# Designing a minibinder for an SMP-30/gluconolactonase/LRE family protein

A site made of strands and the loops around them poses two chemical problems at once. Its exposed backbone needs hydrogen-bond partners when water is displaced, while its nonpolar side chains need a surface of matching shape. Here a 67-residue minibinder faces such a site on an SMP-30/gluconolactonase/LRE family protein from Burkholderiales.

Target sequence, possibly one domain of the protein: LHAMMGGVVTANGLAWSPDGGTAYWADTAAHQVRAFDFDAPSGQLSNARVFYPAASKPEGGAWGSEAPQTPPYGGRPDGAAVDSEGCYWSAQYEGGRLLRLSPTGEVLAEVATPALCPTMPCLGGPDLKTLFITTSRQGRSQAELAQYPGAGCVWAMRVEVAGVQVNVYRT

Starting binder: MKRIYEAPLSDAAELIAQIEDIILFLPIPQNKDEKKKWPSKDIEGRPVEVTSYLNENGNLVMEVERL

Here is the predicted structure of the unmutated complex.
């Protein structure tokens, strides 16, 4: 799979649409999420496109930088999950937020997280409506950790749109 | 009022589904040293406090108190 994507430096946020026809990959360093048409029989990706362009850090955006920005830095796409309406939840690392993106890449919701560095959302639970969110404190300054005492914790919240049960379709 | 929920940590998602669905963020402890008292809000923006920890049996405990 990595050879098929060519030029992707960090491959995070891998997820598929509910019908399996679209694959998403986050290129965290490039500040964007890409989408692809996915052909399940062949396993091939095609028609690569920018699904969500995130703004770079104002000062040339170095990974791990904490410099204050004007306007505030919104983060870079990290982990992701797709829900049953085909919306893509994207963790914005160093942005302190999750985004819920429509199938066309429009921001439908923005959720401020208890840490500056959310890393991975995951939908689970018996109704698939519990959104678990991992967060990182690795490599973060003491000043950031004092401002975000929730950094490094796993968090959960309830959401209205269920995730996708991986082994259920096709019957 | 304070409500207390308890379940094995492996059932955290089931426990969370039983809590009133108005709380925005719930901390999930990963070990016994990770007790957290967290100010949060219900869906109407009213303050609640969530205290989460693992008890001596390794069960997840969530205490939800309206402030």
């Amino acid at each position: 799979l990595h050879a098929m994507m060519g030029g992707v430096v960090t491959a995070n946020g891998l997820a598929w649409s509910p019908d399996g026809g679209t694959a998403y990959w986050a290129d965290t360093a490039a500040h964007q999420v890409r989408a692809f048409d996915f052909d399940a029989p062949s396993g091939q990706l095609s028609n690569a496109r920018v699904f969500y362009p995130a703004a770079s850090k104002p000062e040339g955006g170095a990974w791990g930088s904490e410099a204050p920005q004007t306007p505030p830095y919104g983060g870079r796409p990290d982990g992701a999950a797709v829900d049953s309406e085909g919306c893509y939840w994207s963790a914005q690392y160093e942005g302190g937020r999750l985004l819920r993106l429509s199938p066309t890449g429009e921001v439908l919701a923005e959720v401020a997280t208890p840490a500056l560095c959310p890393t991975m959302p995951c939908l689970g639970g018996p109704d698939l409506k519990t959104l678990f969110i991992t967060t990182s404190r690795q490599g973060r300054s003491q000043a950031e950790l004092a401002q975000y005492p929730g950094a490094g914790c796993v968090w959960a919240m309830r959401v209205e749109v269920a995730g996708v049960q991986v082994n259920v379709y096709r019957t | 009022m304070k409500r207390i929920y308890e379940a094995p940590l492996s059932d955290a998602a089931e426990l969370i589904a039983q809590i009133e669905d108005i709380i925005l963020f719930l901390p999930i402890p990963q070990n016994k040293d990770e007790k957290k008292k967290w100010p949060s809000k219900d869906i109407e923006g009213r303050p609640v406090e969530v205290t989460s920890y693992l008890n001596e049996n390794g069960n997840l405990v969530m205490e939800v108190e309206r402030l």

All structures here are computed, so every effect on binding is a prediction rather than a measurement.

At the start, binder A13, E14 and I16, in the first helix, lie against a patch formed by target P126, T130, F132 and R158. A binder loop containing F25 to Q30 follows the target strand from V154 to M157, with backbone hydrogen bonds from L26 to target A156 and from I28 to target V154. Binder K36 and W38, in the second strand, both meet target W155.

Each round makes one replacement in the best design so far. Replaced positions are always the binder's, and residues numbered above 67 are always the target's.

## Round 1

Q: What does I to M at position 28 do?

A: Predicted affinity falls. Methionine keeps this loop position's hydrogen bond and its contacts with target V154, W155 and A156, and also reaches F132, but binder K36 loses W155. The cost of ordering a more flexible side chain may outweigh the extra reach. Isoleucine stays.

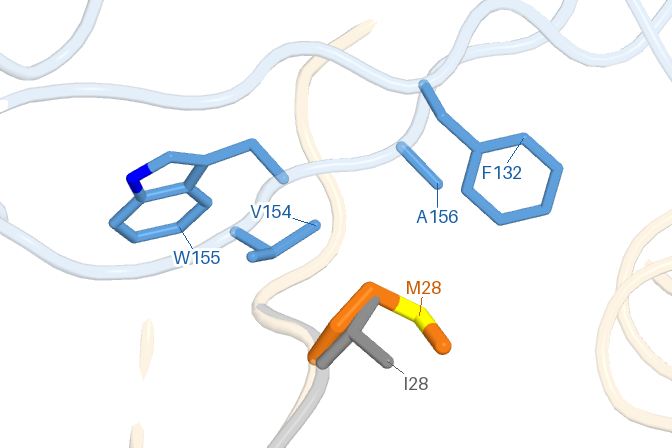
I to M at position 28, with the old side chain gray, the new one orange, and target F132, V154, W155 and A156 blue. Here and below, any dashes link polar atoms that lie close in one sampled model; the text follows the consensus of the predictions, so the two can differ.

## Round 2

Q: How does A to V at position 17 fare?

A: The variant ranks far lower and is dropped. The alanine, in the first helix, only grazes target R158, and with valine the binder cannot be placed reliably. Valine's added bulk or its weaker preference for helices could be responsible, but there are no trustworthy new contacts to check.

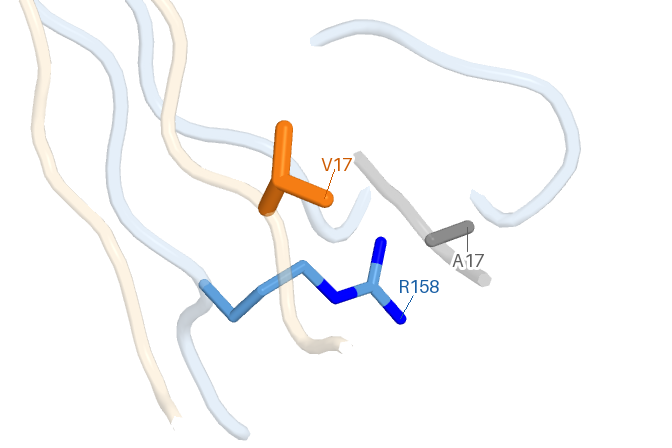
A to V at position 17 near target R158, with the variant overlaid on the earlier design's pose.

## Round 3

Q: What follows from W to E at position 38?

A: Predicted affinity is lower. From the second strand, tryptophan spans target P114, P149, G150 and W155, whereas glutamate reaches only W155. Binder I16 also loses F132, and K36 loses W155. A small charged group is probably a poor substitute for a broad ring against these largely nonpolar surfaces, and tryptophan remains.

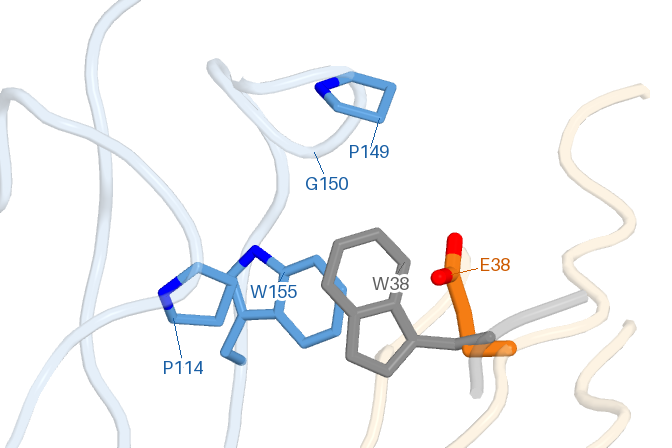
W to E at position 38, with target P114, P149, G150 and W155.

## Round 4

Q: How does Q to E at position 30 compare?

A: It is inferior by the score, so glutamine stays. The loop's glutamine rests against target V154, while glutamate scarcely reaches it, and binder K36 again loses W155. Since the two side chains are similar in size, the likely trouble is a charge beside a nonpolar valine.

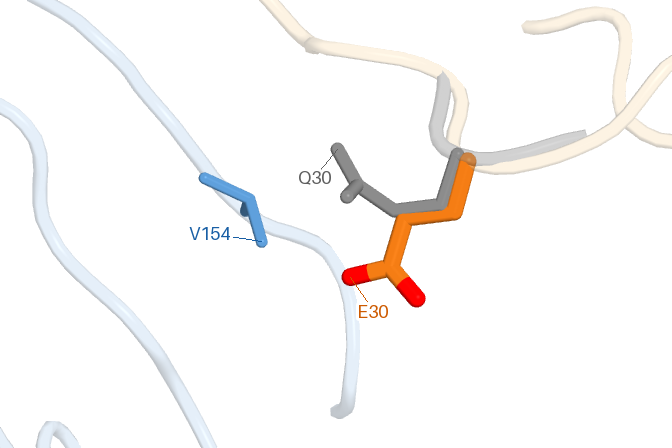
Q to E at position 30 beside target V154.

## Round 5

Q: What is the effect of F to Y at position 25?

A: The design ranks lower. This loop phenylalanine nestles among target V111, A112, T113, P114, I133, W155 and M157. Tyrosine adds a hydrogen bond to the A112 backbone but gives up V111, while binder I16 loses F132 and K36 loses C153 and W155. Fitting a hydroxyl into this mostly nonpolar pocket seems to cost more than the bond returns. Phenylalanine is retained.

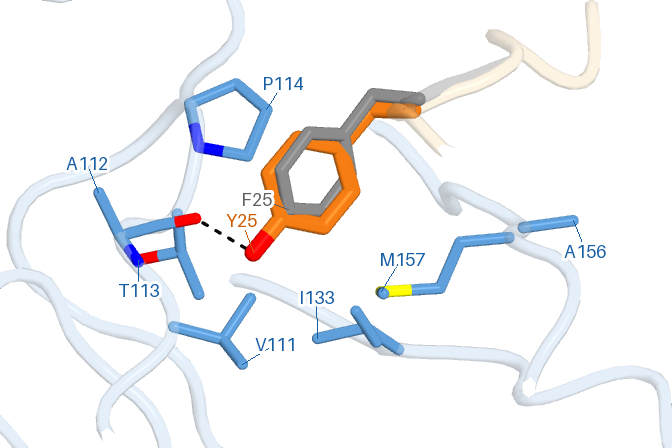
F to Y at position 25 among target V111, A112, T113, P114, I133, A156 and M157.

## Round 6

Q: What does K to Y at position 36 do?

A: Predicted affinity rises, and Y36 joins the best design so far. Lysine, in the second strand, touches target C153 and W155. Tyrosine touches only C153, and binder I28 loses W155 as well, so the contacts do not explain the gain. Possibly a neutral ring is easier to shield from water than a charge, or it steadies the binder's strand.

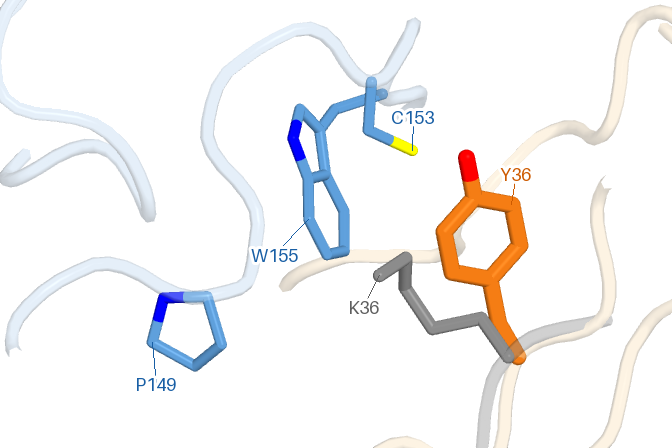
K to Y at position 36, with target P149, C153 and W155.

## Round 7

Q: How does P to V at position 27 fare?

A: It ranks far lower than the Y36 design and is discarded. Proline lies against target W155, and valine keeps that contact while adding C153. Further along the loop, however, binder I28 loses A156 and Q30 loses V154. Proline's ring restricts the backbone and may hold the loop in a shape that suits the target strand.

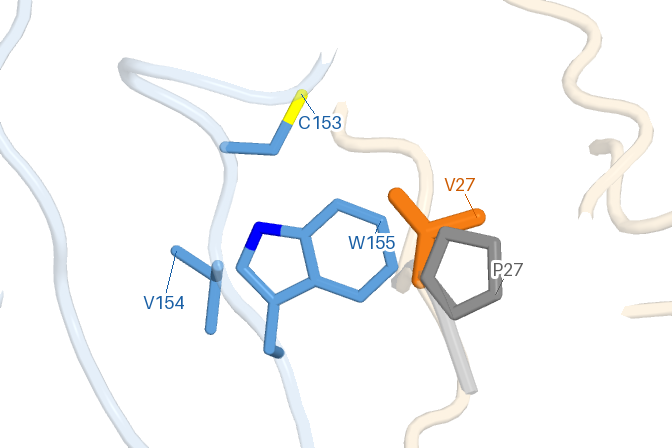
P to V at position 27 beside target C153, V154 and W155.

## Round 8

Q: What happens with P to R at position 27?

A: Predicted affinity falls sharply, and proline stays. Its contact with target W155 gives way to a complex too uncertain to interpret. Arginine brings length and charge while removing the backbone restraint, and this round alone cannot separate those effects.

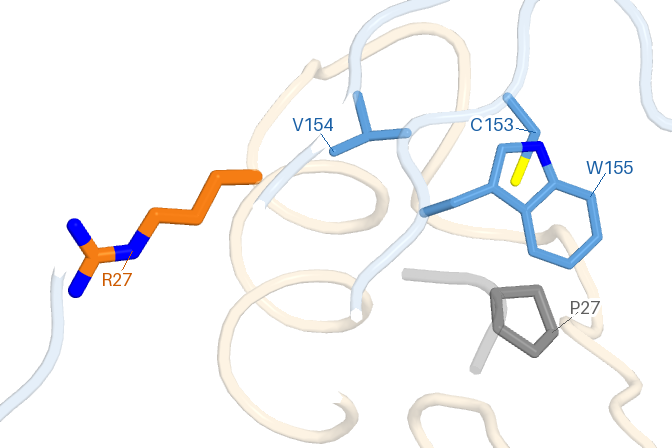
P to R at position 27, superimposed on the earlier design's pose, with target C153, V154 and W155.

## Round 9

Q: Where does I to Y at position 16 rank?

A: It ranks lower, so isoleucine remains. Both side chains reach from the helix to target T130, but tyrosine trades R158 for A156. Elsewhere, binder F25 gains A156, I28 gains F132 and W38 loses G150. These mixed changes give no clear cause, although they suggest that the larger ring shifts how the binder sits.

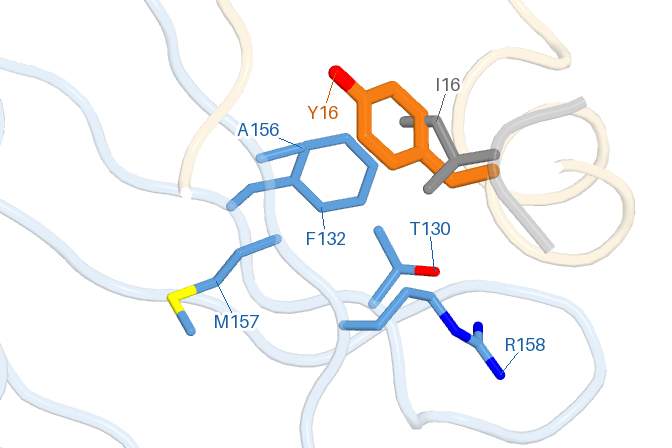
I to Y at position 16, with target T130, F132, A156, M157 and R158.

## Round 10

Q: What follows from P to A at position 27?

A: The variant is far inferior by the score and is set aside. Whereas the proline design rests on target W155, the alanine design has no dependable placement. Alanine is small and neutral, so the loss of proline itself looks more important than added bulk or charge.

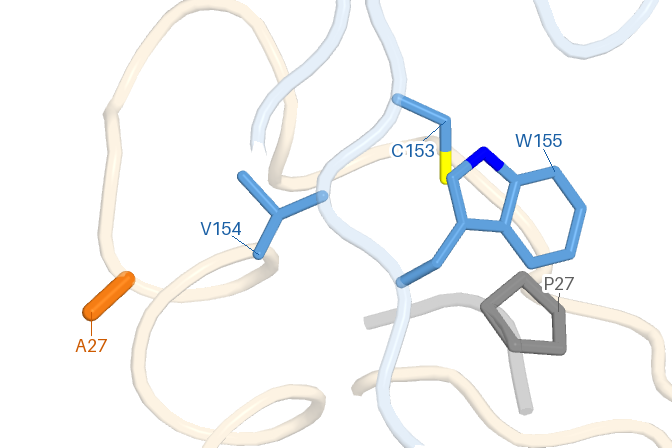
P to A at position 27, laid over the earlier design's pose, with target C153, V154 and W155.

## Round 11

Q: How does P to I at position 27 compare?

A: Predicted affinity is much lower. Like valine, isoleucine keeps target W155 and adds C153, while binder I28 gains F132 and W38 loses G150. Small, branched and charged replacements all fare badly here, which points to proline's backbone geometry as the feature that matters. Proline is kept.

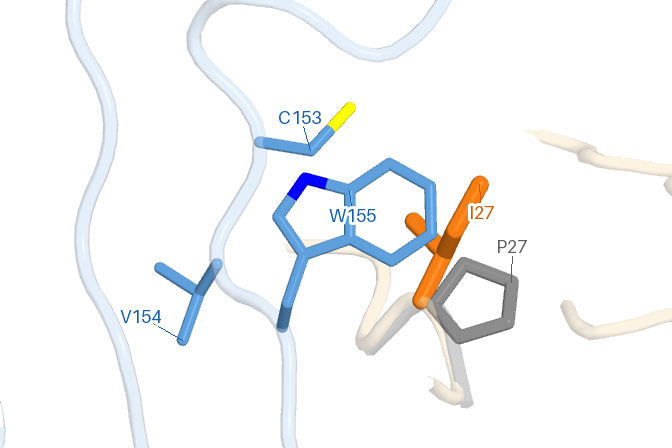
P to I at position 27 beside target C153, V154 and W155.

## Round 12

Q: What is the effect of W to Y at position 38?

A: Predicted affinity is about the same, and the best design so far keeps tryptophan. Tyrosine preserves the contacts with target P114 and W155 but lets go of G150. Set beside the glutamate result, this suggests that an aromatic ring against P114 and W155 supplies most of what the position offers.

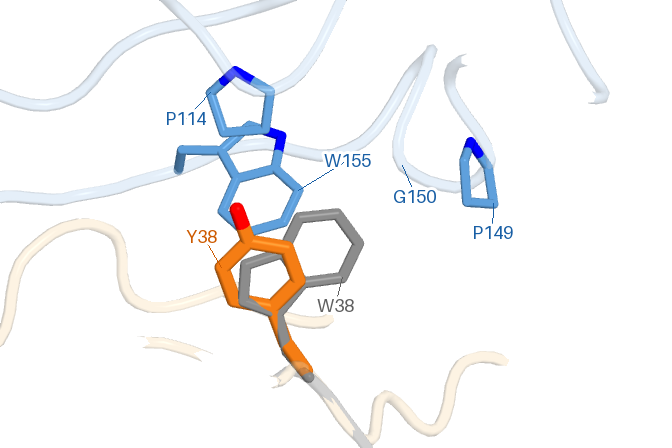
W to Y at position 38, with target P114, P149, G150 and W155.

## Round 13

Q: How does I to L at position 28 fare?

A: It is superior by the score, and L28 is carried forward with Y36. Leucine keeps the contact and backbone hydrogen bond with target V154 and exchanges A156 for F132, while binder F25 picks up A156. Methionine also reaches F132 yet ranks lower in round 1, so that contact alone is not enough. Leucine's particular branching probably fits the space more comfortably.

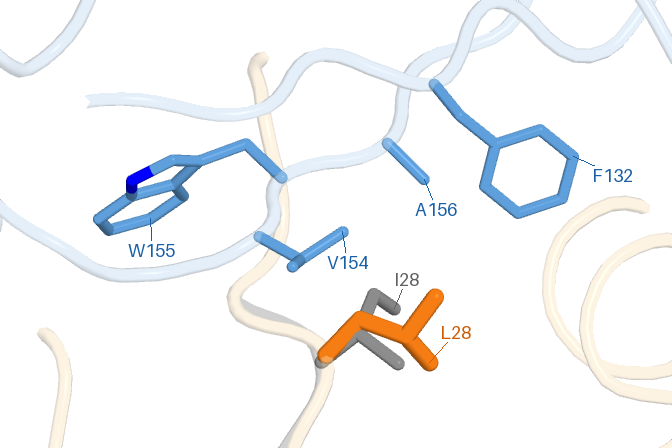
I to L at position 28 among target F132, V154, W155 and A156.

## Round 14

Q: What does Q to W at position 30 do?

A: Predicted affinity falls steeply, and glutamine stays. Tryptophan touches target V154 just as glutamine does, finding no new partner, and binder F25 loses A156. So small a change hardly explains so large a drop, though the bulky ring might disturb the loop.

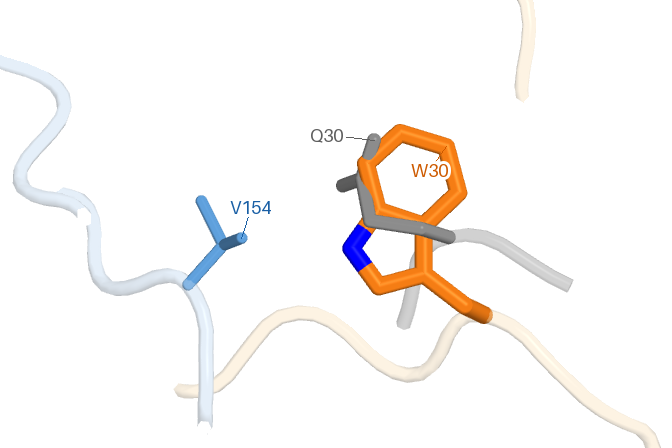
Q to W at position 30 beside target V154.

## Round 15

Q: What happens with W to E at position 38, now that Y36 and L28 are present?

A: The variant ranks far lower and is dropped. In this comparison tryptophan covers target P114, P149, G150 and W155, and glutamate again holds only W155. Binder F25 also loses A156. The gains at other positions apparently do not relieve the need for an aromatic surface here.

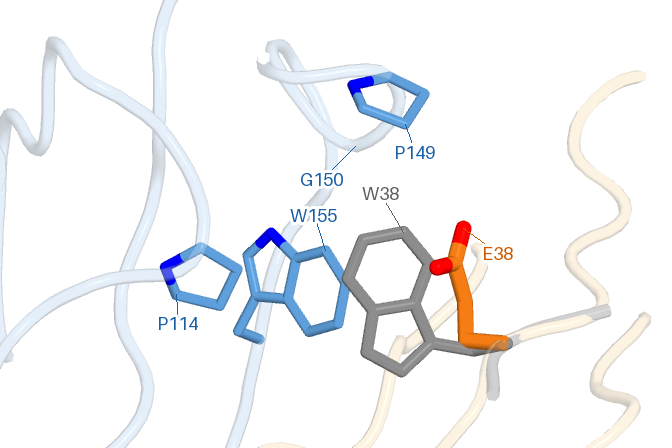
W to E at position 38, shown against target P114, P149, G150 and W155.

## Round 16

Q: How does L to F at position 28 compare?

A: It is far inferior by the score, so leucine remains. Phenylalanine keeps target F132 and V154, along with the backbone hydrogen bond. The differences lie elsewhere: binder A13 gains G125, I16 trades R158 for F132, and F25 trades A156 for A112. The ring may be too large for the space, nudging both helix and loop.

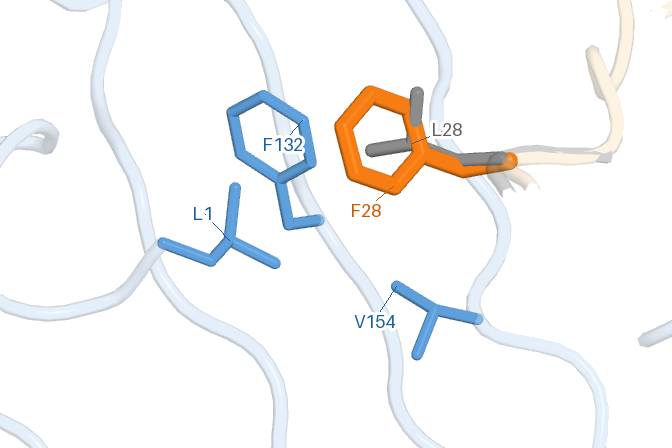
L to F at position 28, with target L1, F132 and V154.

## Round 17

Q: What follows from L to A at position 26?

A: Predicted affinity is much lower, and leucine is retained. Both residues make the same backbone hydrogen bond from the loop to target A156, so the interface contacts offer no explanation. The leucine side chain may instead support the loop from within the binder.

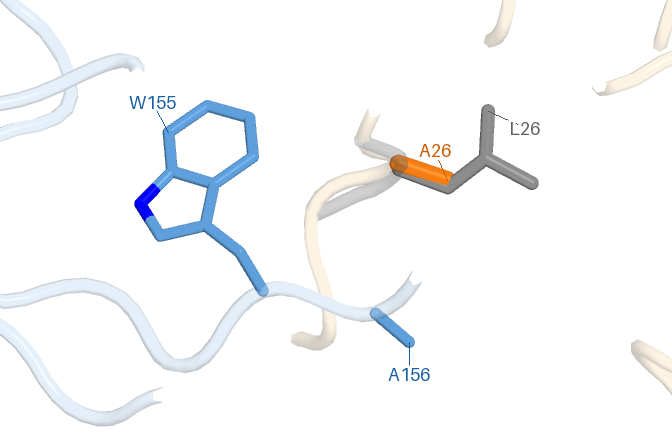
L to A at position 26 beside target W155 and A156.

## Round 18

Q: Where does L to Q at position 24 rank?

A: It ranks higher, and Q24 is carried forward. Either residue at this loop position only brushes target A156 and M157. However, binder I16 gains A156 and F25 gains L131, while W38 loses G150. The benefit is probably indirect, with a flexible polar side chain at the rim letting its neighbor F25 settle more snugly.

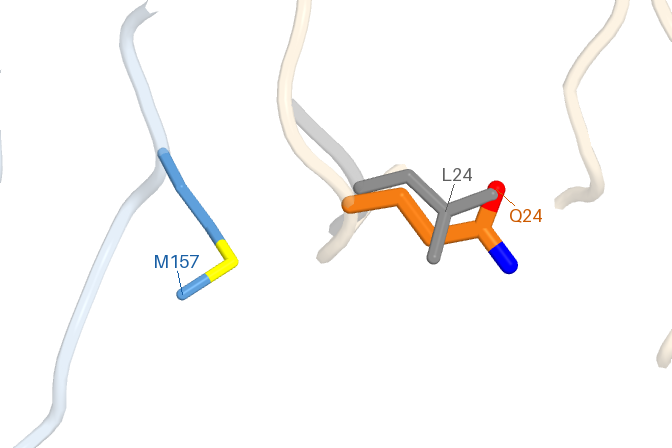
L to Q at position 24 near target M157.

## Round 19

Q: What is the effect of Q to Y at position 24?

A: Predicted affinity falls, so glutamine stays. Tyrosine likewise makes only glancing contact with target A156 and M157. Binder W38 gains P149 and G150, but I16 loses A156 and F25 loses L131. Those last contacts appear with glutamine and with neither leucine nor tyrosine, which supports an indirect role for this position.

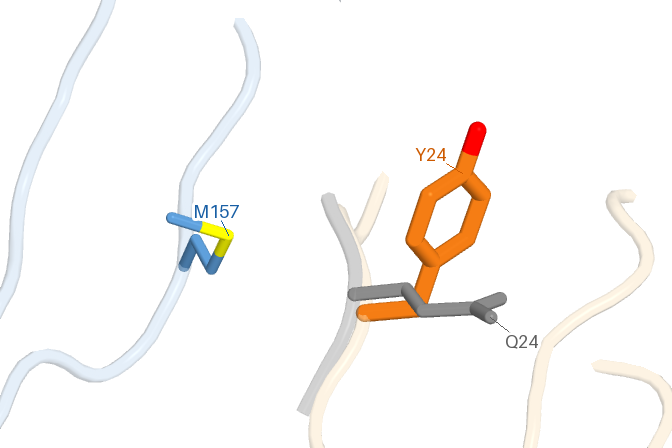
Q to Y at position 24 near target M157.

## The final design

The overall best is the design from round 18, which combines K to Y at position 36, I to L at position 28 and L to Q at position 24. It ranks far higher than the start, and its interface is predicted with confidence.

Final binder: MKRIYEAPLSDAAELIAQIEDIIQFLPLPQNKDEKYKWPSKDIEGRPVEVTSYLNENGNLVMEVERL

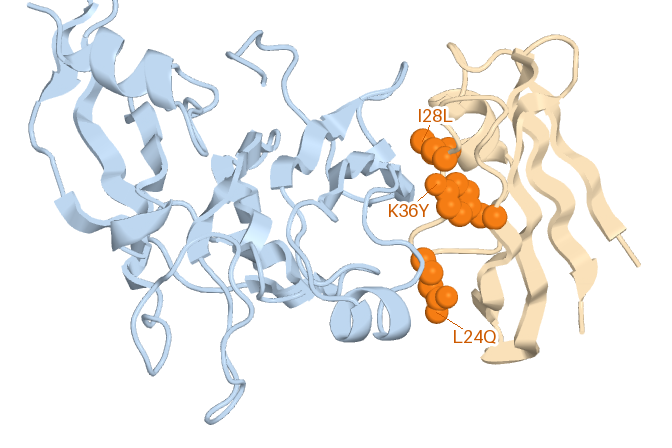
The whole final complex, with the target pale blue, the binder pale orange and the side chains that differ from the start as orange spheres.

## What this target wants from a binder

The predictions favor a loop that pairs its backbone with target V154 and A156 and carries closely fitted nonpolar side chains. Binder position 25 is best served by phenylalanine, without an added hydroxyl, in the pocket that includes target V111, L131, I133 and M157. Position 26 prefers leucine to alanine, and position 27 prefers proline to every alternative tried, probably because both shape the loop. At position 28, leucine suits target F132 and V154 best of the side chains tried.

Around that loop, the predictions favor tryptophan or tyrosine at position 38 against target P114 and W155, and tyrosine over lysine at position 36 beside C153. Neutral, polar glutamine does best at positions 24 and 30. In the helix, I16 and a small A17 are preferred next to target R158. Binder A13 and E14 also touch the target but remain untested.

The changes to avoid, by these predictions, are negative charge at position 30 or 38, aromatic bulk at 16, 24, 28 or 30, valine at 17, and the loss of L26 or P27. A new contact or hydrogen bond does not by itself raise predicted affinity, so each replacement is best judged by its effect on the whole interface.